# Fitting a helical minibinder to a tail terminator

How can a small helical protein hold on to a surface that is partly oily and partly charged? The target is a tail terminator from Eubacteriales, possibly just one domain of it, and the site combines strands, acid-rich loops and a little helix. A binder must cover nonpolar groups there without stranding charges away from water or a partner.

Target sequence: MTILNFQEELAKDVEHILKDVVTTNAAGERIHGVTVYKQQLPVITSDEEDESKFFPYAIERLDEGKGVDDDSPWMVTADVLLGLHDAEPSNQGHQHILVMCQRLIDRYAAEPLLAKKYRAEQDMEWAVQDADTYPYFFGGVRIKFSVPKIGRREPVYG

Starting binder, 65 residues: SRRERLARELKEAVRAAFGDVDEETERQIERLSERKLKILIEVFDFFENFGKSFVYVILQLFLRR

A model of the two together, with the target as the first chain:
């Protein structure tokens, strides 16, 4: 049981939760779901590439972990950063962000357990970027999870 | 120019959030278009309110390597 396993399970769950969201990328292609990145985006190493290739994305960042003793779980803050492209002239791409936030929050409100091990706290936060960044739209969800520690065990003498 | 003013603003925001900024990052900020600078500054303010860890990731969206 490790924080790395928690990160991996959360990434898989986020990908599943958002799999049916449909957006249009910078090349005009319809995209189902998002690419989930853990902690940060990959480095761009070619002058011919630009940032648009990452959209639509979710970035799962583990912000901090707190523990008070051996008998308490780690309290891990997970931030799910969302980004998408929407060039429709209506300038309503924020609606896709709202749908994504709602799906993430609803999933953990209805079933707080991730991978049967990690429990989401119910004081979740969300936000949609309010400034005009057309055709790019951003938002995020913040959820704290309890992640079990490897506790001390009495030796088993067989 | 307006672009140069925005580049200074972004560099100062990054310094305030993270302390020192290396020379390569500063050079890349100087090369950004006015449009990308405006996006970064506005997104930077939003994600700073969400948490310090967001800010560096969003900056990486537009930096070249």
């Amino acid at each position: 049981m490790t924080i790395l396993n928690f990160q991996e399970e959360l990434a898989k769950d986020v990908e599943h939760i958002l799999k049916d969201v449909v957006t249009t990328n910078a090349a005009g292609e319809r995209i189902h779901g998002v690419t989930v990145y853990k902690q940060q985006l990959p480095v761009i190493t070619s002058d011919e590439e630009d940032e648009s290739k990452f959209f639509p994305y979710a970035i799962e960042r583990l912000d901090e972990g707190k523990g008070v003793d051996d008998d308490s779980p780690w309290m891990v803050t997970a931030d799910v950063l969302l980004g998408l492209h929407d060039a429709e002239p209506s300038n309503q791409g924020h609606q896709h962000i709202l749908v994504m936030c709602q799906r993430l929050i609803d999933r953990y409100a209805a079933e707080p357990l991730l991978a049967k091990k990690y429990r989401a706290e119910q004081d979740m936060e969300w936000a949609v970027q309010d400034a005009d960044t057309y055709p790019y739209f951003f938002g995020g969800v913040r959820i704290k999870f309890s992640v079990p520690k490897i506790g001390r065990r009495e030796p088993v003498y067989g | 120019s307006r672009r140069e003013r925005l580049a200074r603003e972004l560099k100062e925001a990054v310094r305030a959030a993270f302390g020192d900024v290396d020379e390569e990052t500063e050079r890349q900020i100087e090369r950004l278009s006015e449009r990308k600078l405006k996006i970064l500054i506005e997104v930077f303010d939003f994600f700073e309110n969400f948490g310090k860890s967001f800010v560096y990731v969003i900056l990486q969206l537009f930096l070249r390597r």

All structures and binding outcomes here come from computer prediction, with no laboratory measurement. Each trial makes replacements in the best binder so far, the incumbent, and is compared with it. The first incumbent is the starting design, which the model cannot place reliably on the target.

## Trial 1: Glu42 to Leu, Leu61 to Phe

Binder Glu42, in helix 3, and Leu61, in helix 4, have no established contacts. What happens when they become Leu and Phe?

Prediction: The variant comes out behind. Trading a charge for more nonpolar surface yields no dependable placement, so there are no contacts to explain the loss.

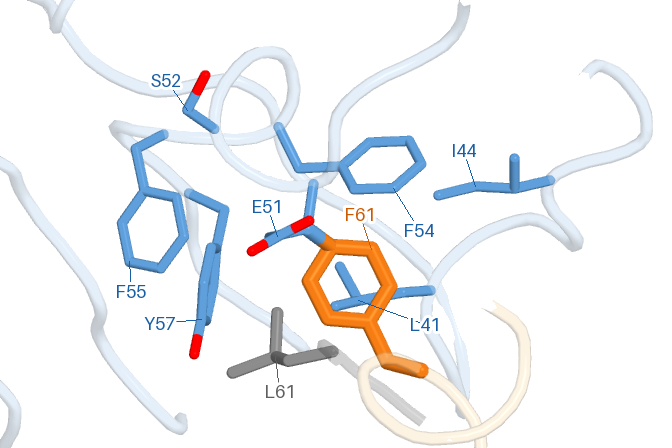
Leu61 to Phe near target Leu41, Glu51, Phe54 and Phe55, with the old side chain gray, the new one orange and target residues blue. In every panel, a dashed line is a polar contact in that particular model; a bond that most other predictions lack is treated as absent in the text.

## Trial 2: Glu42 to Arg, Phe54 to Val, Leu61 to Trp

With the binder's contacts still unknown, Arg reverses the charge at 42, while in helix 4 Val shrinks Phe54 and Trp enlarges Leu61. Does shifting the bulk help?

Prediction: This design is less likely to bind, by the model. Its position remains uncertain, and no replacement can be singled out.

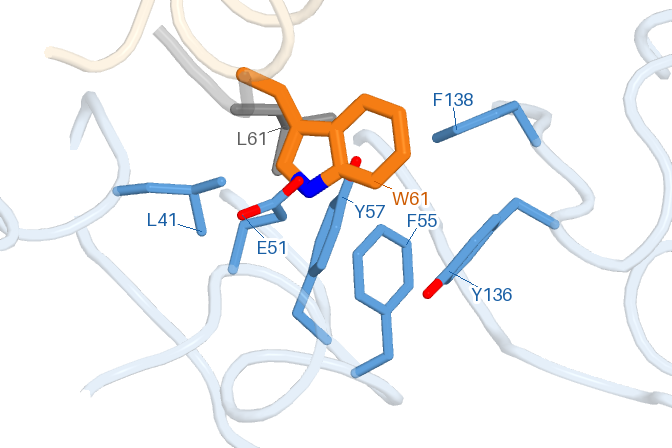
Leu61 to Trp, with target Leu41, Phe55, Tyr57 and Phe138.

## Trial 3: Arg35 to Val, Phe50 to Gln

Binder Arg35 and Phe50 lie in helix 3, without known partners. How does the design fare with nonpolar Val at 35 and polar Gln at 50?

Prediction: It falls behind the incumbent. No reliable interface appears, leaving the cause open.

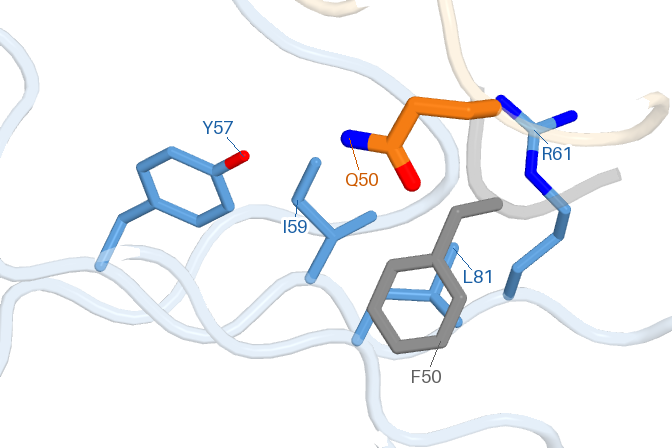
Phe50 to Gln near target Tyr57, Ile59, Arg61 and Leu81, with the old binder laid onto the new pose.

## Trial 4: Arg35 to Met, Ile39 to Asn

Binder Arg35 and Ile39 sit a turn apart in helix 3, also without established contacts. What follows from neutral Met and polar Asn in their places?

Prediction: Binding becomes less likely, by the model, and the placement stays unresolved. The starting design remains the incumbent.

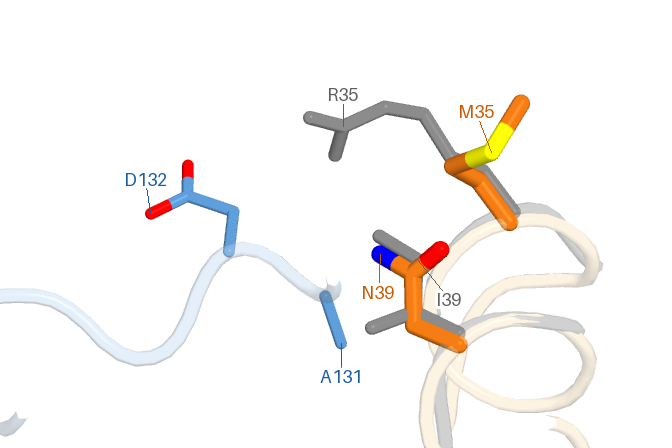
Arg35 to Met and Ile39 to Asn near target Ala131 and Asp132, with the old binder laid onto the new pose.

## Trial 5: Phe46 to Ser, Phe54 to Trp

Neither binder Phe46, in helix 3, nor Phe54, in helix 4, has a defined partner. What if the first shrinks to Ser and the second grows to Trp?

Prediction: The variant comes out ahead, gains a well-defined placement and becomes the incumbent. Ser46 rests against target Gln129 and hydrogen-bonds to target Asp130, including its backbone. Trp54 lies on target Asp79, Leu81, Ala127 and Gly140 and hydrogen-bonds to Asp79.

Both new side chains can donate a hydrogen bond, which Phe cannot. That plausibly fixes the binder's orientation, though the credit belongs to the pair.

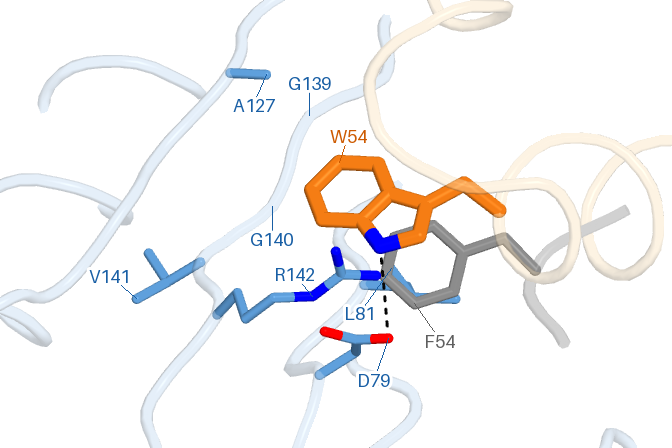
Phe54 to Trp, with target Asp79, Leu81, Ala127 and Gly140.

## Trial 6: Ile39 to Arg, Ser46 to Asp

Binder Ile39 packs against target Thr133 and Tyr136, and Ser46 bonds to target Asp130. Can Arg and Asp bring charge to these spots?

Prediction: The design is less likely to bind, by the model, and its placement turns uncertain. Asp46 may repel target Asp130, and Arg39 may fit poorly where a compact nonpolar group sat.

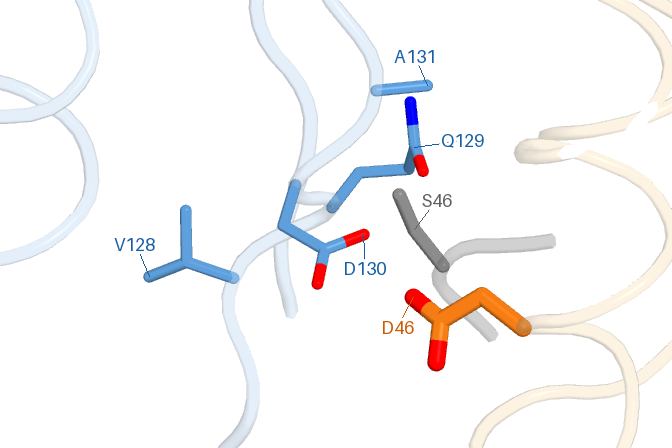
Ser46 to Asp beside target Gln129, Asp130 and Ala131.

## Trial 7: Ser46 to Lys, Phe50 to Tyr, Leu61 to Pro

Binder Ser46 meets target Asp130, Phe50 touches target Ala127 and makes a backbone hydrogen bond with target Arg142, and Leu61 nestles among target Leu41, Glu51, Phe54 and Phe55. What do Lys, Tyr and Pro do in their respective places?

Prediction: The variant comes out behind, with no trustworthy interface. Proline lacks a backbone NH and may distort helix 4, while Lys may be too long for Ser's niche despite its complementary charge.

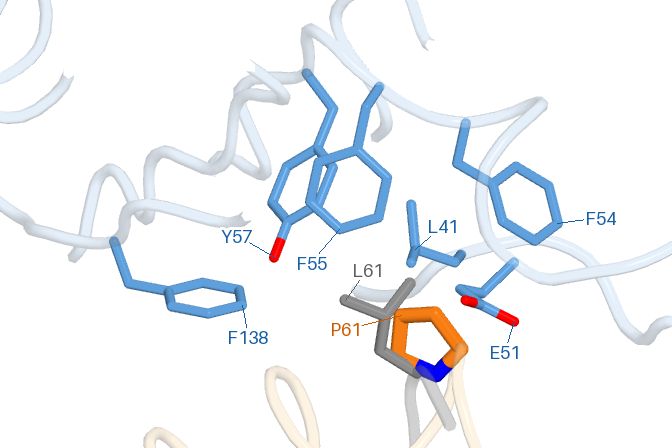
Leu61 to Pro among target Leu41, Glu51, Phe54 and Phe55.

## Trial 8: Phe50 to Lys, Arg64 to Leu

Binder Phe50 lies against target Ala127, and Arg64, in the binder's tail, forms a salt bridge with target Asp47. Lys at 50 and Leu at 64 preserve the net charge, but does its location matter?

Prediction: This design is far less likely to bind, by the model, and no longer settles reliably. Leu cannot make the salt bridge, a plausible cause, but the ring at 50 disappears at the same time.

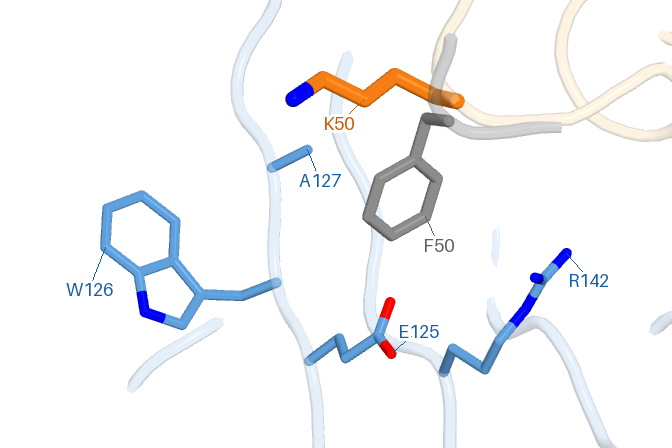
Phe50 to Lys near target Glu125, Ala127 and Arg142.

## Trial 9: Ile39 to Val, Tyr56 to Glu

Binder Ile39 touches target Thr133 and Tyr136, while Tyr56, in helix 4, has no lasting target contact. What comes of Val at 39 and Glu at 56?

Prediction: The pair comes out ahead, and both replacements are carried forward. Val39 keeps the same packing partners, and Glu56 forms a salt bridge with target Arg61. Giving an idle position a complementary charge is the likelier explanation, although neither change is tested alone.

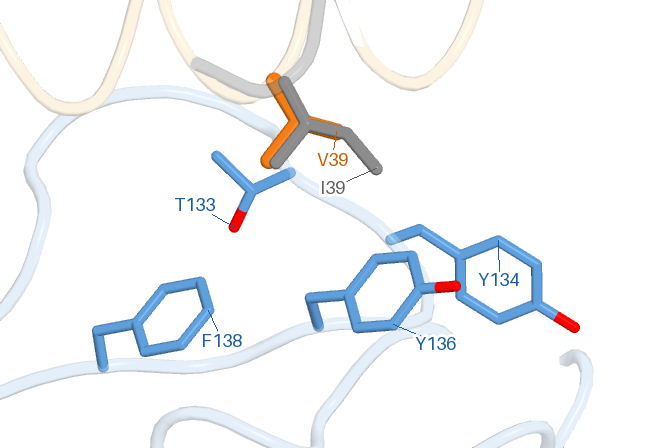
Ile39 to Val, with target Thr133, Tyr134, Tyr136 and Phe138.

## Trial 10: Phe50 to Asn, Phe62 to Val, Arg64 to Phe

Binder Phe50 now touches target Glu125 and Ala127. Phe62, in helix 4, packs against target Glu51, Tyr136 and Phe138, and Arg64 hydrogen-bonds to the backbone of target Glu49. How do Asn, Val and Phe, in that order, compare?

Prediction: The variant lands far behind, without a dependable placement. Val probably cannot span the aromatic patch and Phe64 has no side-chain donor, so several supports may fail together.

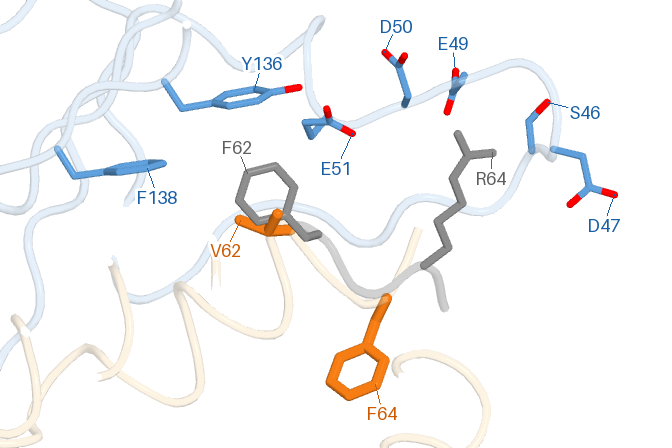
Phe62 to Val and Arg64 to Phe near target Glu49, Glu51, Tyr136 and Phe138, with the variant laid onto the earlier design's pose.

## Trial 11: Ser53 to Phe, Arg65 to Ser

Binder Ser53, in helix 4, only grazes target Arg61, Asp79, Leu81 and Arg142, and the terminal Arg65 brushes target Ile44. What is the effect of Phe at 53 and Ser at 65?

Prediction: By the model, binding is less likely. Phe53 reaches target Asp63, and Ser65 just brushes target Val43. Binder Phe50 gains packing on target Trp126, Gly140 and Val141, but Ser46 loses its contact with target Gln129 and its bond to the backbone of target Asp130. Binder Phe47 also leaves target Ala127. The added ring may shift helix 3, trading established contacts for less useful ones.

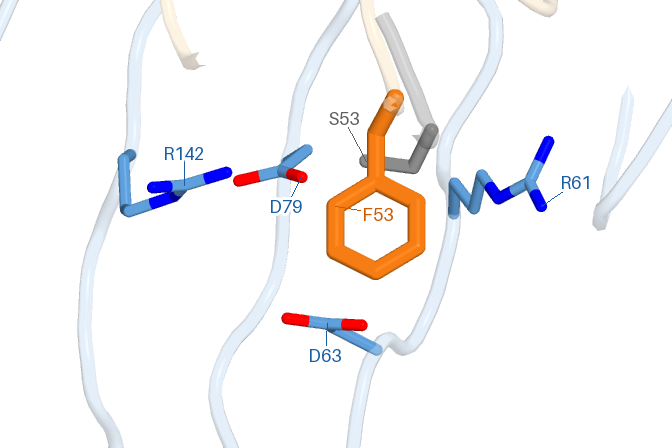
Ser53 to Phe among target Arg61, Asp63, Asp79 and Arg142.

## Trial 12: Phe47 to Asn, Leu61 to Tyr

Binder Phe47, in helix 3, covers target Ala127, Val128, Gln129, Phe138 and Gly139. Leu61 sits among target Leu41, Glu51, Phe54, Phe55 and Phe138. What if they become Asn and Tyr?

Prediction: The design is far less likely to bind, by the model, and cannot be placed with confidence. Asn probably leaves nonpolar strand surface uncovered, and Tyr may crowd Leu's pocket. Phe, Trp, Pro and Tyr at 61 have all appeared in losing variants, though always alongside other changes.

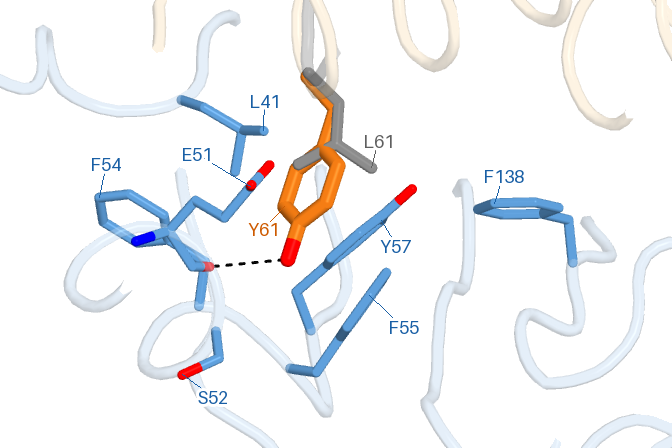
Leu61 to Tyr, with target Leu41, Phe54, Phe55 and Phe138.

## Trial 13: Ser46 to Ala, Glu56 to Lys

Binder Ser46 hydrogen-bonds to target Asp130, and Glu56 pairs with target Arg61. How do helix-friendly Ala at 46 and Lys at 56 perform?

Prediction: They come out behind. Ala46 merely skims target Gln129, and Lys56 finds no lasting partner. The loss fits the removal of both a hydroxyl and a complementary charge, with their shares unknown.

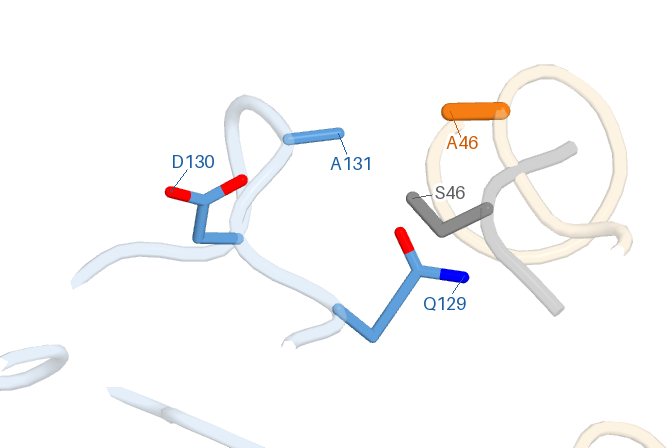
Ser46 to Ala beside target Gln129, Asp130 and Ala131.

## Trial 14: Leu37 to Val, Glu42 to Lys, Phe50 to Lys

In binder helix 3, Leu37 has no regular target contact, Glu42 touches target Ala131, and Phe50 lies on target Glu125 and Ala127. What results from Val at 37 and Lys at both 42 and 50?

Prediction: This variant is more likely to bind, by the model, and becomes the incumbent. Val37 stays out of the interface. Lys42 packs against target Ala131 and Thr133 and hydrogen-bonds to the backbone of target Asp132. Lys50 forms a salt bridge with target Glu125 and retains the backbone hydrogen bond with target Arg142.

Positive charge probably suits this acidic stretch. Lys50 also appears in trial 8, so the loss there may owe more to removing binder Arg64, although the designs differ elsewhere too.

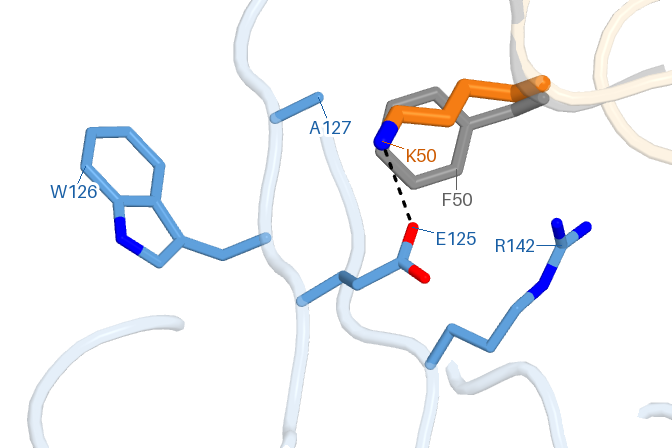
Phe50 to Lys, with target Glu125, Trp126, Ala127 and Arg142.

## Trial 15: Lys50 to Ala, Phe62 to Arg

Binder Lys50 pairs with target Glu125, and Phe62 rests on target Glu51, Tyr136 and Phe138. With Ala at 50 and Arg at 62, how does the relocated charge fare?

Prediction: The variant falls far behind and loses its defined placement. Ala cannot form the salt bridge, and Arg, despite the nearby target Glu51, is probably a poor substitute for a ring against aromatic neighbors.

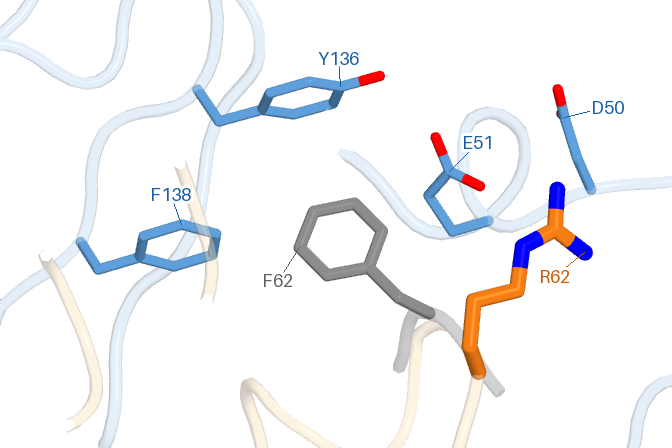
Phe62 to Arg near target Glu51, Tyr136 and Phe138, with the variant laid onto the earlier design's pose.

## Trial 16: Lys38 to Glu, Val57 to Ala

Binder Lys38, in helix 3, has no persistent target contact, while Val57, in helix 4, packs against target Arg61 and Leu81. What do Glu at 38 and Ala at 57 bring?

Prediction: The design comes out ahead, and both replacements stay. Glu38 has no steady target partner either, and Ala57 only lightly touches target Ile59, Arg61 and Leu81. Elsewhere, binder Arg35 gains a salt bridge with target Asp132 and hydrogen bonds to the backbones of target Asp132 and Tyr134.

The replaced residues' own contacts do not explain the gain. Glu38 might orient Arg35, a turn away, or the smaller Ala57 might let the binder settle differently.

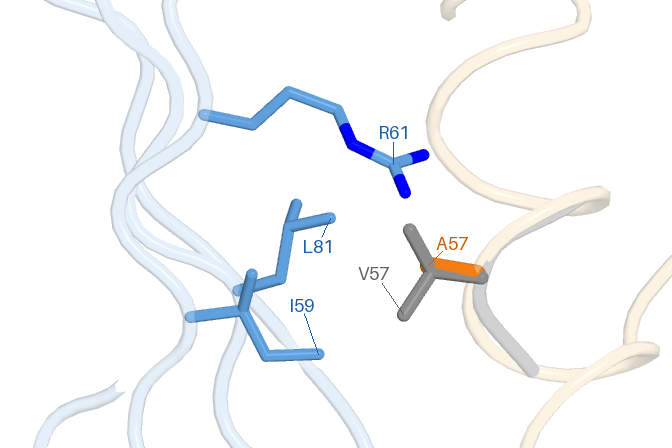
Val57 to Ala near target Ile59, Arg61 and Leu81.

## What this target wants from a binder

The design from trial 16 is the best overall. It has a confidently modelled interface and comes out far ahead of the start in the prediction.

Final sequence: SRRERLARELKEAVRAAFGDVDEETERQIERLSERKVEVLIKVFDSFENKGKSWVEAILQLFLRR

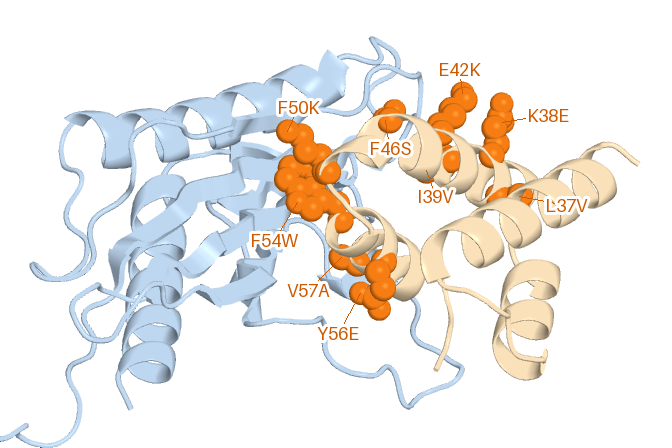
The whole final complex, with the target pale blue, the binder pale orange and side chains that differ from the start as orange spheres.

The predictions favor a nonpolar core. Binder Phe47 covers the target's strands, Leu61 sits by target Leu41, Phe54 and Phe55, and Phe62 meets target Tyr136 and Phe138. Binder Val39, Val43 and Ile58 add compact packing on those last two rings, while Trp54 combines a broad face with a hydrogen bond to target Asp79.

Around that core, they favor matched polar groups: a small hydroxyl at binder 46 for target Asp130, an acid at 56 for target Arg61, and positive side chains at 35, 36 and 50 for target Asp132, Glu51 and Glu125 respectively. Binder Lys42 and Arg64 supply donors to the backbones of target loops.

The predictions weigh against removing the rings at binder 47 and 62, putting an aromatic residue or proline at 61, adding bulk at 53, and giving up Ser46, Glu56 or Arg64. Because every trial combines replacements, these preferences are inferences from groups of changes.